# Shaping a nanobody against a DUF1127 protein

The surface this nanobody covers is made of helices and adjoining loops, with both nonpolar and charged side chains. It belongs to the target, a DUF1127 domain-containing protein from Roseobacteraceae.

Target sequence: MAHALSNTSIGFGPNSSVSKLVTAFKTARARRAIFAQTYSELASLNDRELADIGVARSNIRAIAKKHAESAL

Starting nanobody: QVQLQESGGGLVQAGGSLRLSCAASGNIDSIKTMGWYRQAPGKERELVAGITSSGRTNYADSVKGRFTISRDNAKNTVYLQMNSLKPEDTAVYYCAVGLLLGSSRPSGLFYWGQGTQVTVSS

This is the structural model for those sequences.
């Protein structure tokens, strides 16, 4: 008698534990990419340009982190 | 999240004036620069004017001297006063907000309005 293979789709449906792990990993990677891009753009500004947008150079990392957290 | 409410578009005769408004609400702490883009039929979206939180302004060459951007930081609202309108100014105008505004789109995390039509008849 063949066993039912109902568990072969476990972890591959839209709300499965594996799907949730893959989504969380993709979300973390996307957030990291946004952080890196935002950090690079702010770091490339001179002191006058940073002042124009109200950002201290010492705060660039924190702002990029907050921006990345808000994006996703 | 940020919500944008645009107003002020419409139909106007050449030489006339319009004033666009865009109010931002929600999680506005990340908004440093506000402005306006426009897109005419068959053309790419272009930056029209931007204004930083310190009030420094930037304009496209085609609108300098005719358009004035301003913002009210207490209301988180940006305005575009458009004077001496020409048929070439006919486009959908989009409010944009974010960290920085580039020539075709804002940099980093940014938000667009739904757009408001400006039509200038000859």
């Amino acid at each position: 008698m063949a066993h039912a293979l109902s568990n072969t789709s476990i972890g591959f449906g839209p709300n499965s534990s594996v799907s949730k792990l893959v989504t969380a990993f993709k979300t973390a990677r996307a957030r990291r990419a946004i952080f890196a891009q935002t950090y690079s753009e702010l770091a490339s500004l001179n002191d006058r340009e940073l002042a124009d947008i109200g950002v201290a150079r010492s705060n660039i990392r924190a702002i990029a982190k907050k921006h990345a957290e808000s994006a996703l | 999240q940020v919500q944008l409410q645009e107003s002020g578009g419409g139909l106007v005769q050449a030489g006339g004036s319009l004033r666009l408004s865009c109010a931002a609400s929600g999680n506005i702490d990340s908004i440093k620069t506000m402005g306006w883009y426009r897109q005419a039929p068959g053309k790419e979206r272009e930056l029209v004017a931007g204004i930083t939180s310190s009030g420094r302004t930037n304009y496209a060459d085609s609108v300098k001297g005719r358009f004035t951007i301003s913002r009210d930081n207490a209301k988180n609202t940006v305005y575009l006063q458009m004077n001496s309108l020409k048929p070439e100014d006919t486009a959908v105008y989009y409010c944009a907000v974010g960290l920085l505004l580039g020539s075709s789109r804002p940099s980093g995390l940014f938000y667009w309005g739904q757009g408001t039509q400006v039509t200038v008849s000859s």

All structures and binding effects here are computed predictions, not laboratory measurements. Numbering runs sequentially along each chain, without an antibody scheme. Each step alters the template, the best design so far. Changed residues lie in the binder's loops, CDR1 to CDR3, and the partners they touch are the target's.

## Step 1: S54R, L99P, L101P

The starting nanobody has no reliable placement, so its contacts are unknown. Could S54R in CDR2, with L99P and L101P in CDR3, boost binding?

Result: Yes, predicted binding improves, and this becomes the template. Arg54 meets Asp52 and Gly54, with a backbone-to-backbone hydrogen bond to Asp52. Pro99 rests against Thr38 and His67, and Pro101 against Leu45 and Ile53. The prolines may stiffen CDR3 into a fitting shape.

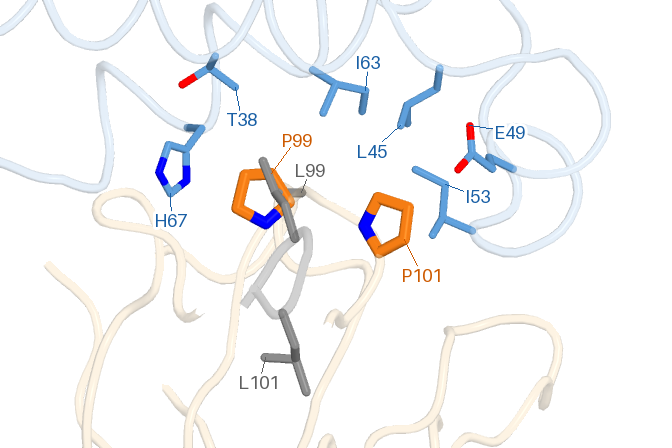
L99P and L101P, old side chains gray and new ones orange, with target residues including Thr38, Leu45, Ile53 and His67 in blue. Here and below, any dashes link polar atoms that lie close in one sampled model; the discussion ignores those that don't recur across predictions.

## Step 2: S30P, Y111S

Ser30 in CDR1 touches Lys66 and hydrogen-bonds to His67. Tyr111 in CDR3 lies against His67 and Ala71 and hydrogen-bonds to Ser70 and Ala71. What do S30P and Y111S do to affinity?

Result: They sharply lower predicted affinity. No dependable complex emerges, perhaps because proline lacks serine's hydroxyl and serine cannot replace a ring.

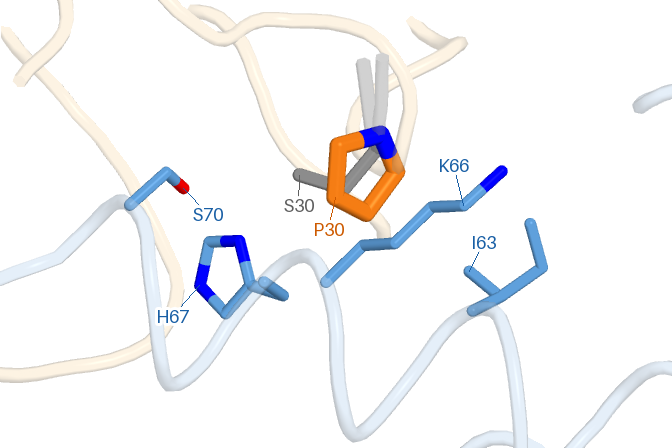
S30P overlaid on the template's pose, near target Lys66 and His67.

## Step 3: P99I

Pro99 touches Thr38 and His67. Which direction does binding move with P99I?

Result: Steeply downward in the prediction. This change alone leaves the placement uncertain. Isoleucine is also nonpolar, so proline's compact ring or backbone restraint probably matters.

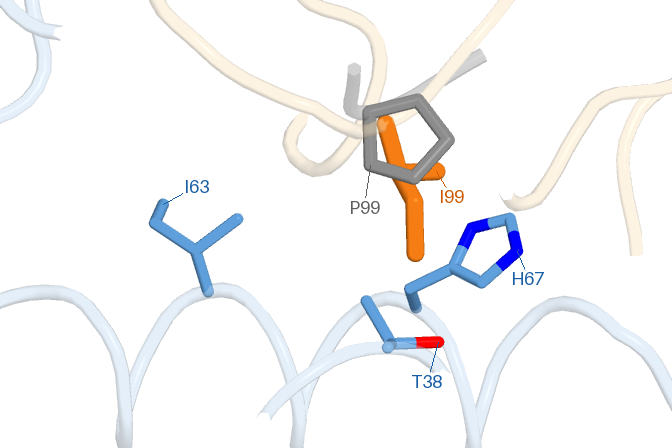
P99I overlaid on the template's pose, with target Thr38, Ile63 and His67.

## Step 4: S30T, P99G, S107P

Ser30 contacts Lys66 and His67, Pro99 contacts Thr38 and His67, and Ser107 in CDR3 grazes Glu41. Could S30T, P99G and S107P strengthen binding?

Result: No, modelled binding is far weaker, with no settled placement. Glycine may loosen CDR3, though the three effects cannot be separated.

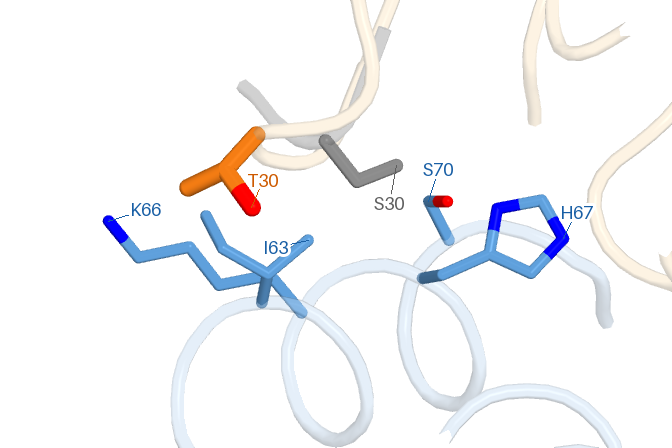
S30T superimposed on the template's pose, near target Lys66 and His67.

## Step 5: K32Y, P99R, L109I

Lys32 in CDR1 lies against Ile53, Val55 and Ile63, and Pro99 against Thr38 and His67. Leu109 in CDR3 touches Gln37 and Thr38, and its backbone hydrogen-bonds to His67. What do these changes do to affinity?

Result: They greatly lower computed affinity. The new contacts cannot be trusted, but bulkier or differently branched side chains may fit poorly.

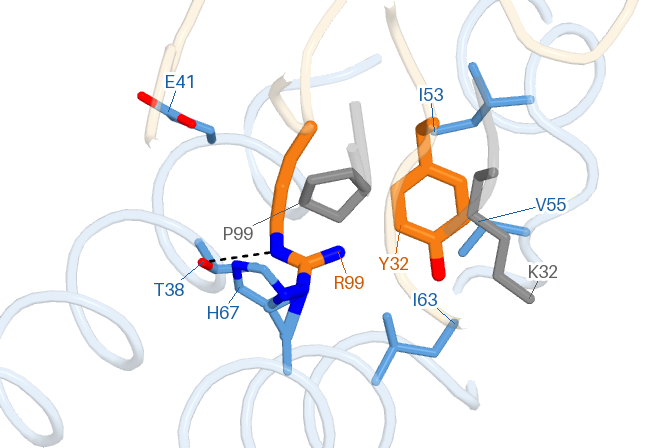
P99R and K32Y, with target Thr38, Ile53, Val55 and His67.

## Step 6: R54S

Arg54 touches Asp52 and Gly54 and shares a backbone hydrogen bond with Asp52. Which way does binding move with R54S?

Result: Nowhere; predicted binding stays about flat, and the template keeps Arg54. Ser54 also hydrogen-bonds to the Asp52 backbone. Arginine thus seems dispensable, which points to the prolines as the source of step 1's gain.

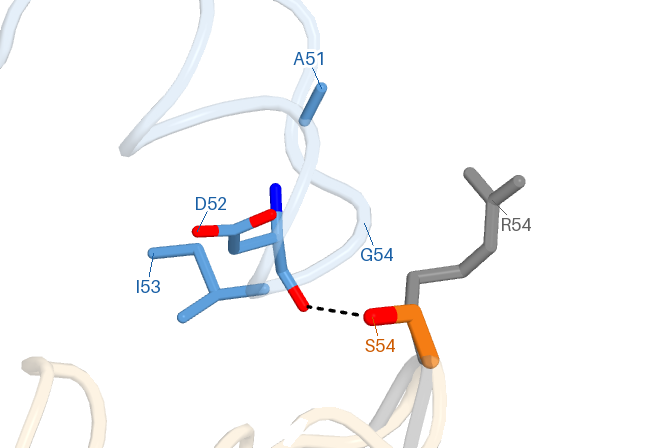
R54S beside target Asp52, Ile53 and Gly54.

## Step 7: Y111H

Tyr111 contacts His67, Ser70 and Ala71. Could Y111H boost affinity?

Result: Yes, expected affinity rises, and His111 joins the template. It hydrogen-bonds to Ser70 and sits against Ser70 and Ala71, while binder Ser30 loses its hydrogen bond to His67. A smaller polar ring may suit this helix end better.

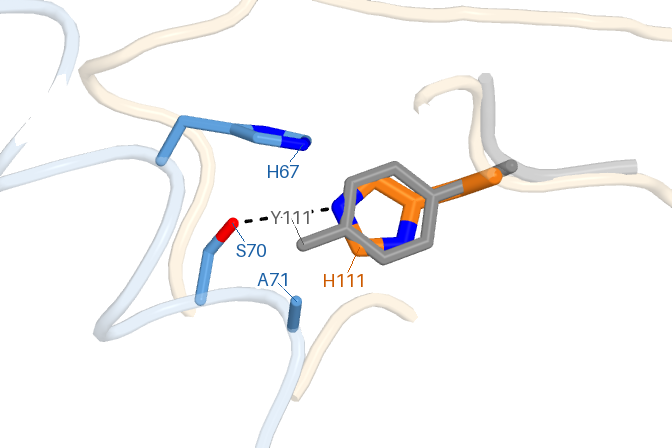
Y111H with target His67, Ser70 and Ala71.

## Step 8: P101N

Pro101 rests on Leu45 and Ile53. What does P101N do to affinity?

Result: It lowers predicted affinity by a wide margin. Asn101 only brushes Ile53, and binder Lys32 loses its contact with that residue. A polar amide is probably a poor cover for this hydrophobic patch.

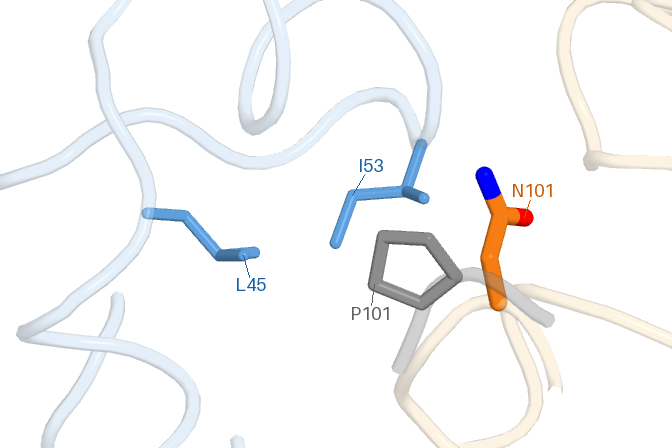
P101N with target Leu45 and Ile53.

## Step 9: K32N, T52K, H111Y

Lys32 touches Ile53, Val55 and Ile63. Thr52 in CDR2 touches Asp52 and Ile53, hydrogen-bonding to the Asp52 backbone, and His111 meets Ser70 and Ala71. Where does binding go with all three changed?

Result: Far downward in the model, with no clear binding arrangement. H111Y undoes an earlier gain, asparagine lacks lysine's long hydrocarbon stem, and Lys52 may crowd the target loop. Any of these could contribute.

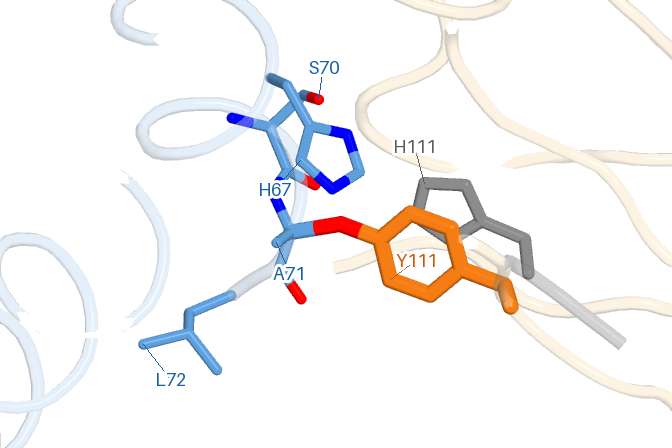
H111Y with target His67, Ser70, Ala71 and Leu72.

## Step 10: N27E, S53N

Asn27 in CDR1 touches Ser70, and Ser53 in CDR2 hydrogen-bonds to the Ile53 backbone. Could N27E and S53N improve binding?

Result: Yes, predicted binding improves, and both enter the template. Glu27 still touches Ser70. Asn53 keeps the hydrogen bond and now leans on Ile53, as does binder Arg54. Closer CDR2 packing may explain the gain, but neither change is tested alone.

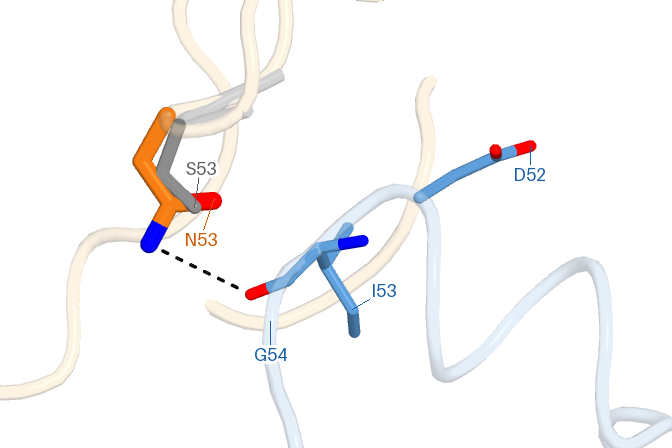
S53N beside target Asp52, Ile53 and Gly54.

## Step 11: N53S, P101L, H111Y

Asn53 contacts Ile53, Pro101 contacts Leu45 and Ile53, and His111 contacts Ser70 and Ala71. What does restoring their starting residues do to affinity?

Result: It lowers computed affinity severely, and the placement becomes unreliable. Binder Pro99 remains, so it apparently cannot hold the interface by itself.

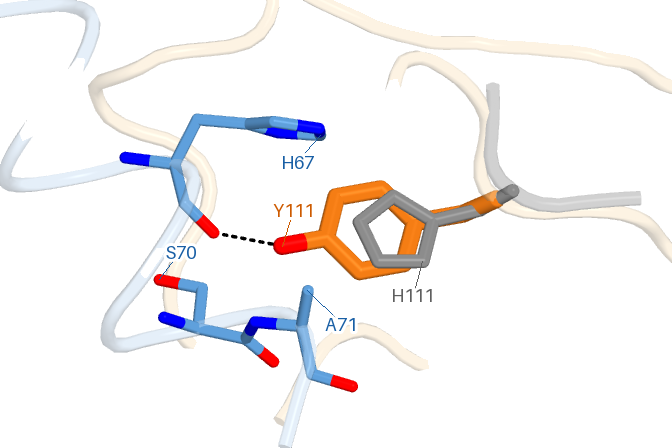
H111Y near target His67, Ser70 and Ala71.

## Step 12: L109H

In this template Leu109 touches Gln37, Thr38 and Glu41, and its backbone hydrogen-bonds to His67. Which direction does binding move with L109H?

Result: Downward, by prediction. His109 keeps the backbone bond, touches Ile34 and Gln37, and hydrogen-bonds to Gln37, while binder His111 gains contact with His67. These additions may not repay the cost of putting a polar ring in leucine's place.

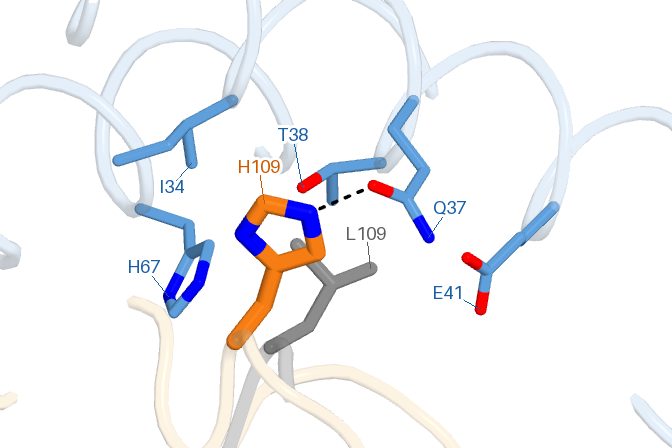
L109H among target Ile34, Gln37, Thr38, Glu41 and His67.

## Step 13: L100F, G108P

In CDR3, Leu100 lies against Glu41 and Leu42, while Gly108 has no lasting contact. Could L100F and G108P boost binding?

Result: Yes, modelled binding strengthens, and both are carried forward. Phe100 touches only Glu41, Pro108 has no steady partner, and binder Leu109 trades Thr38 for Ile34. These contacts do not explain the gain; a stiffer loop is one possibility.

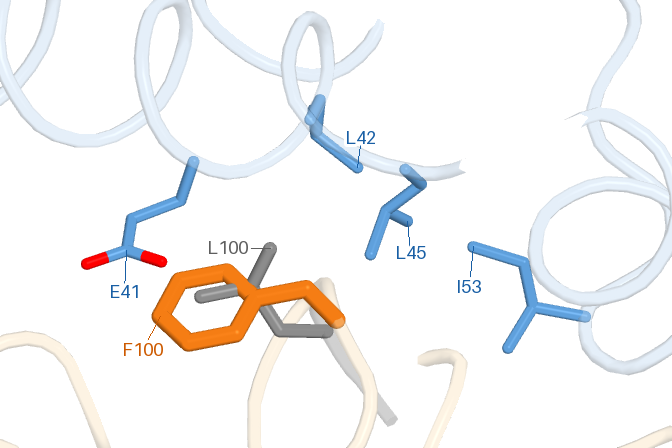
L100F with target Glu41, Leu42, Leu45 and Ile53.

## Step 14: P99R, F100P

Pro99 meets Thr38 and His67, and Phe100 meets Glu41. What do P99R and F100P do to affinity?

Result: They cut predicted affinity sharply, leaving no credible complex. Moving the proline along by one position may bend CDR3 unfavorably.

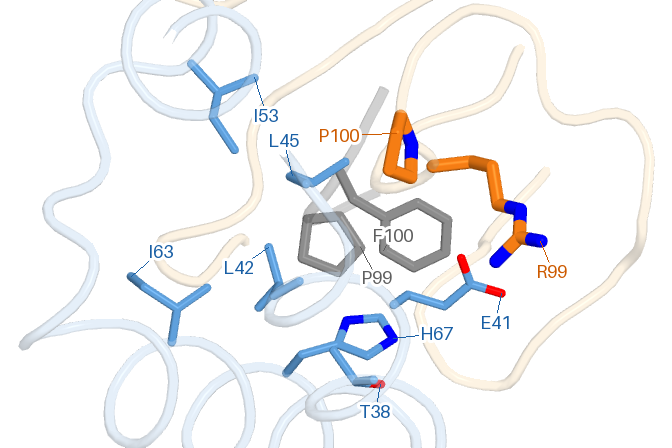
P99R and F100P overlaid on the template's pose, near target Thr38, Glu41 and His67.

## Step 15: P99Y, P101V

Pro99 sits against Thr38 and His67, and Pro101 against Leu45 and Ile53. Which way does binding move with P99Y and P101V?

Result: Far downward in the prediction, with the placement unresolved. Both replacements offer nonpolar surface, but presumably neither holds the backbone as proline does.

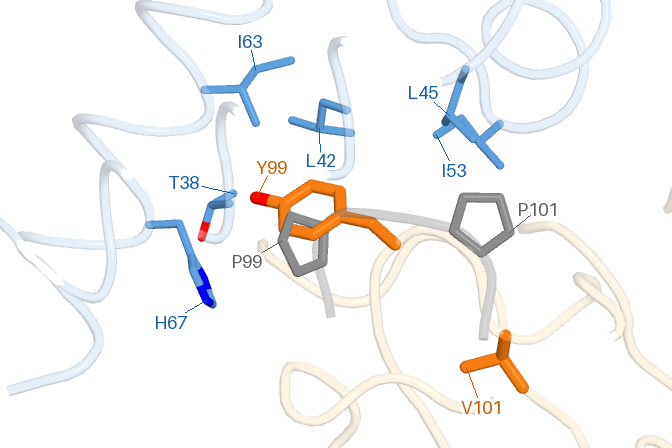
P99Y and P101V with target Thr38, Leu45, Ile53 and His67.

## Step 16: S30H, R56Q

Ser30 touches Lys66 and His67. Arg56 in CDR2 forms a salt bridge with Asp52, close to the target's like-charged Arg48. Could S30H and R56Q raise affinity?

Result: No, expected affinity falls greatly. His30 adds hydrogen bonds to His67 and Ser70, but Gln56 touches Asp52 without a salt bridge, and binder Thr52 stops packing against Asp52. The weaker hold there may outweigh the new bonds.

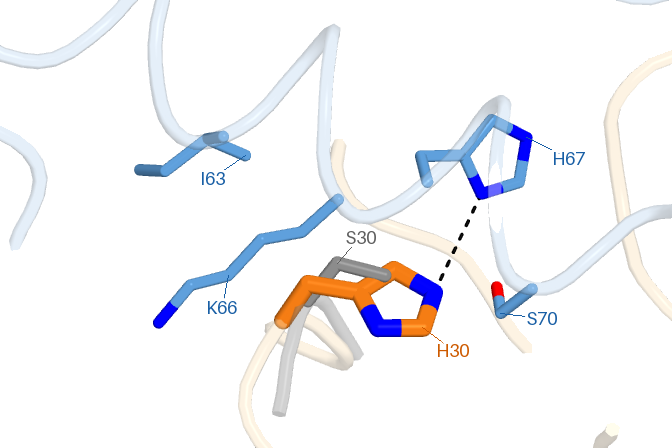
S30H with target Lys66, His67 and Ser70.

## Step 17: S30R, R54Y, F100H

Ser30 contacts Lys66 and His67, Arg54 contacts Asp52 and Gly54, and Phe100 contacts Glu41. What do these changes do to affinity?

Result: They lower predicted affinity steeply, and no trustworthy placement remains. Arg30 could crowd the helix or repel Lys66, although the other changes may share responsibility.

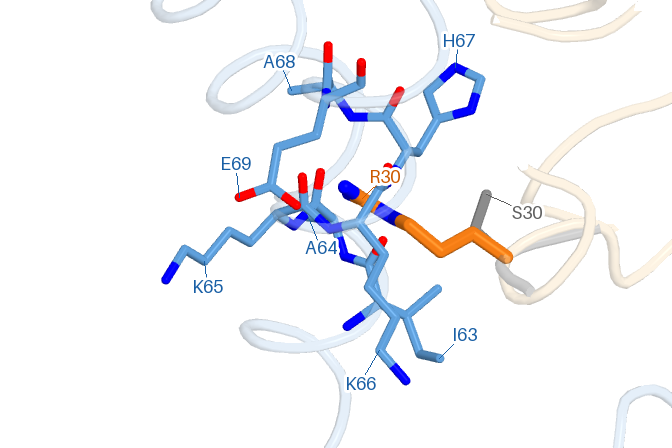
S30R superimposed on the template's pose, along target Ile63 to Glu69.

## What this target wants

The best design comes from step 13 and is predicted to bind far better than the start, with a confidently modelled interface. It carries N27E, S53N, S54R, L99P, L100F, L101P, G108P and Y111H.

Final nanobody: QVQLQESGGGLVQAGGSLRLSCAASGEIDSIKTMGWYRQAPGKERELVAGITNRGRTNYADSVKGRFTISRDNAKNTVYLQMNSLKPEDTAVYYCAVGPFPGSSRPSPLFHWGQGTQVTVSS

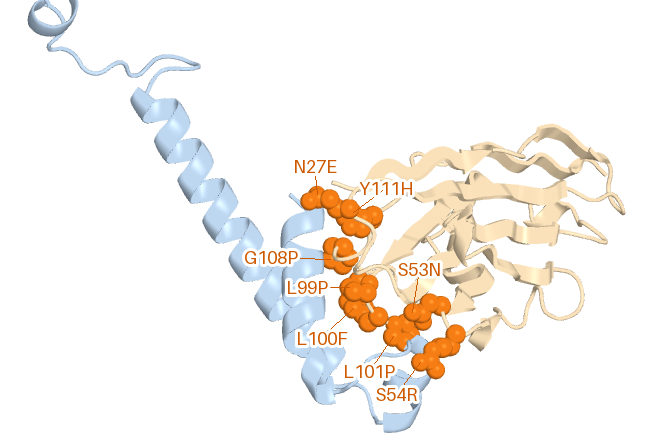
The final complex, target pale blue and binder pale orange, with side chains that differ from the start as orange spheres.

The predictions most clearly favor two CDR3 prolines: Pro99 against target Thr38 and His67, and Pro101 on hydrophobic target Leu45 and Ile53. They prefer leucine to histidine at binder position 109, and histidine to tyrosine at 111, beside target Ser70. Binder Phe100 and Pro108 are supported only as a pair, as are Glu27 and Asn53.

With less certainty, they favor small polar side chains at binder 52 and 53 that bond to the target backbone, and Arg56 paired with target Asp52. A small Ser30 and a long Lys32 appear to suit CDR1, while binder position 54 accepts arginine or serine.

The predictions argue against replacing Pro99 or Pro101, and against trading nonpolar packing or a salt bridge for extra hydrogen bonds.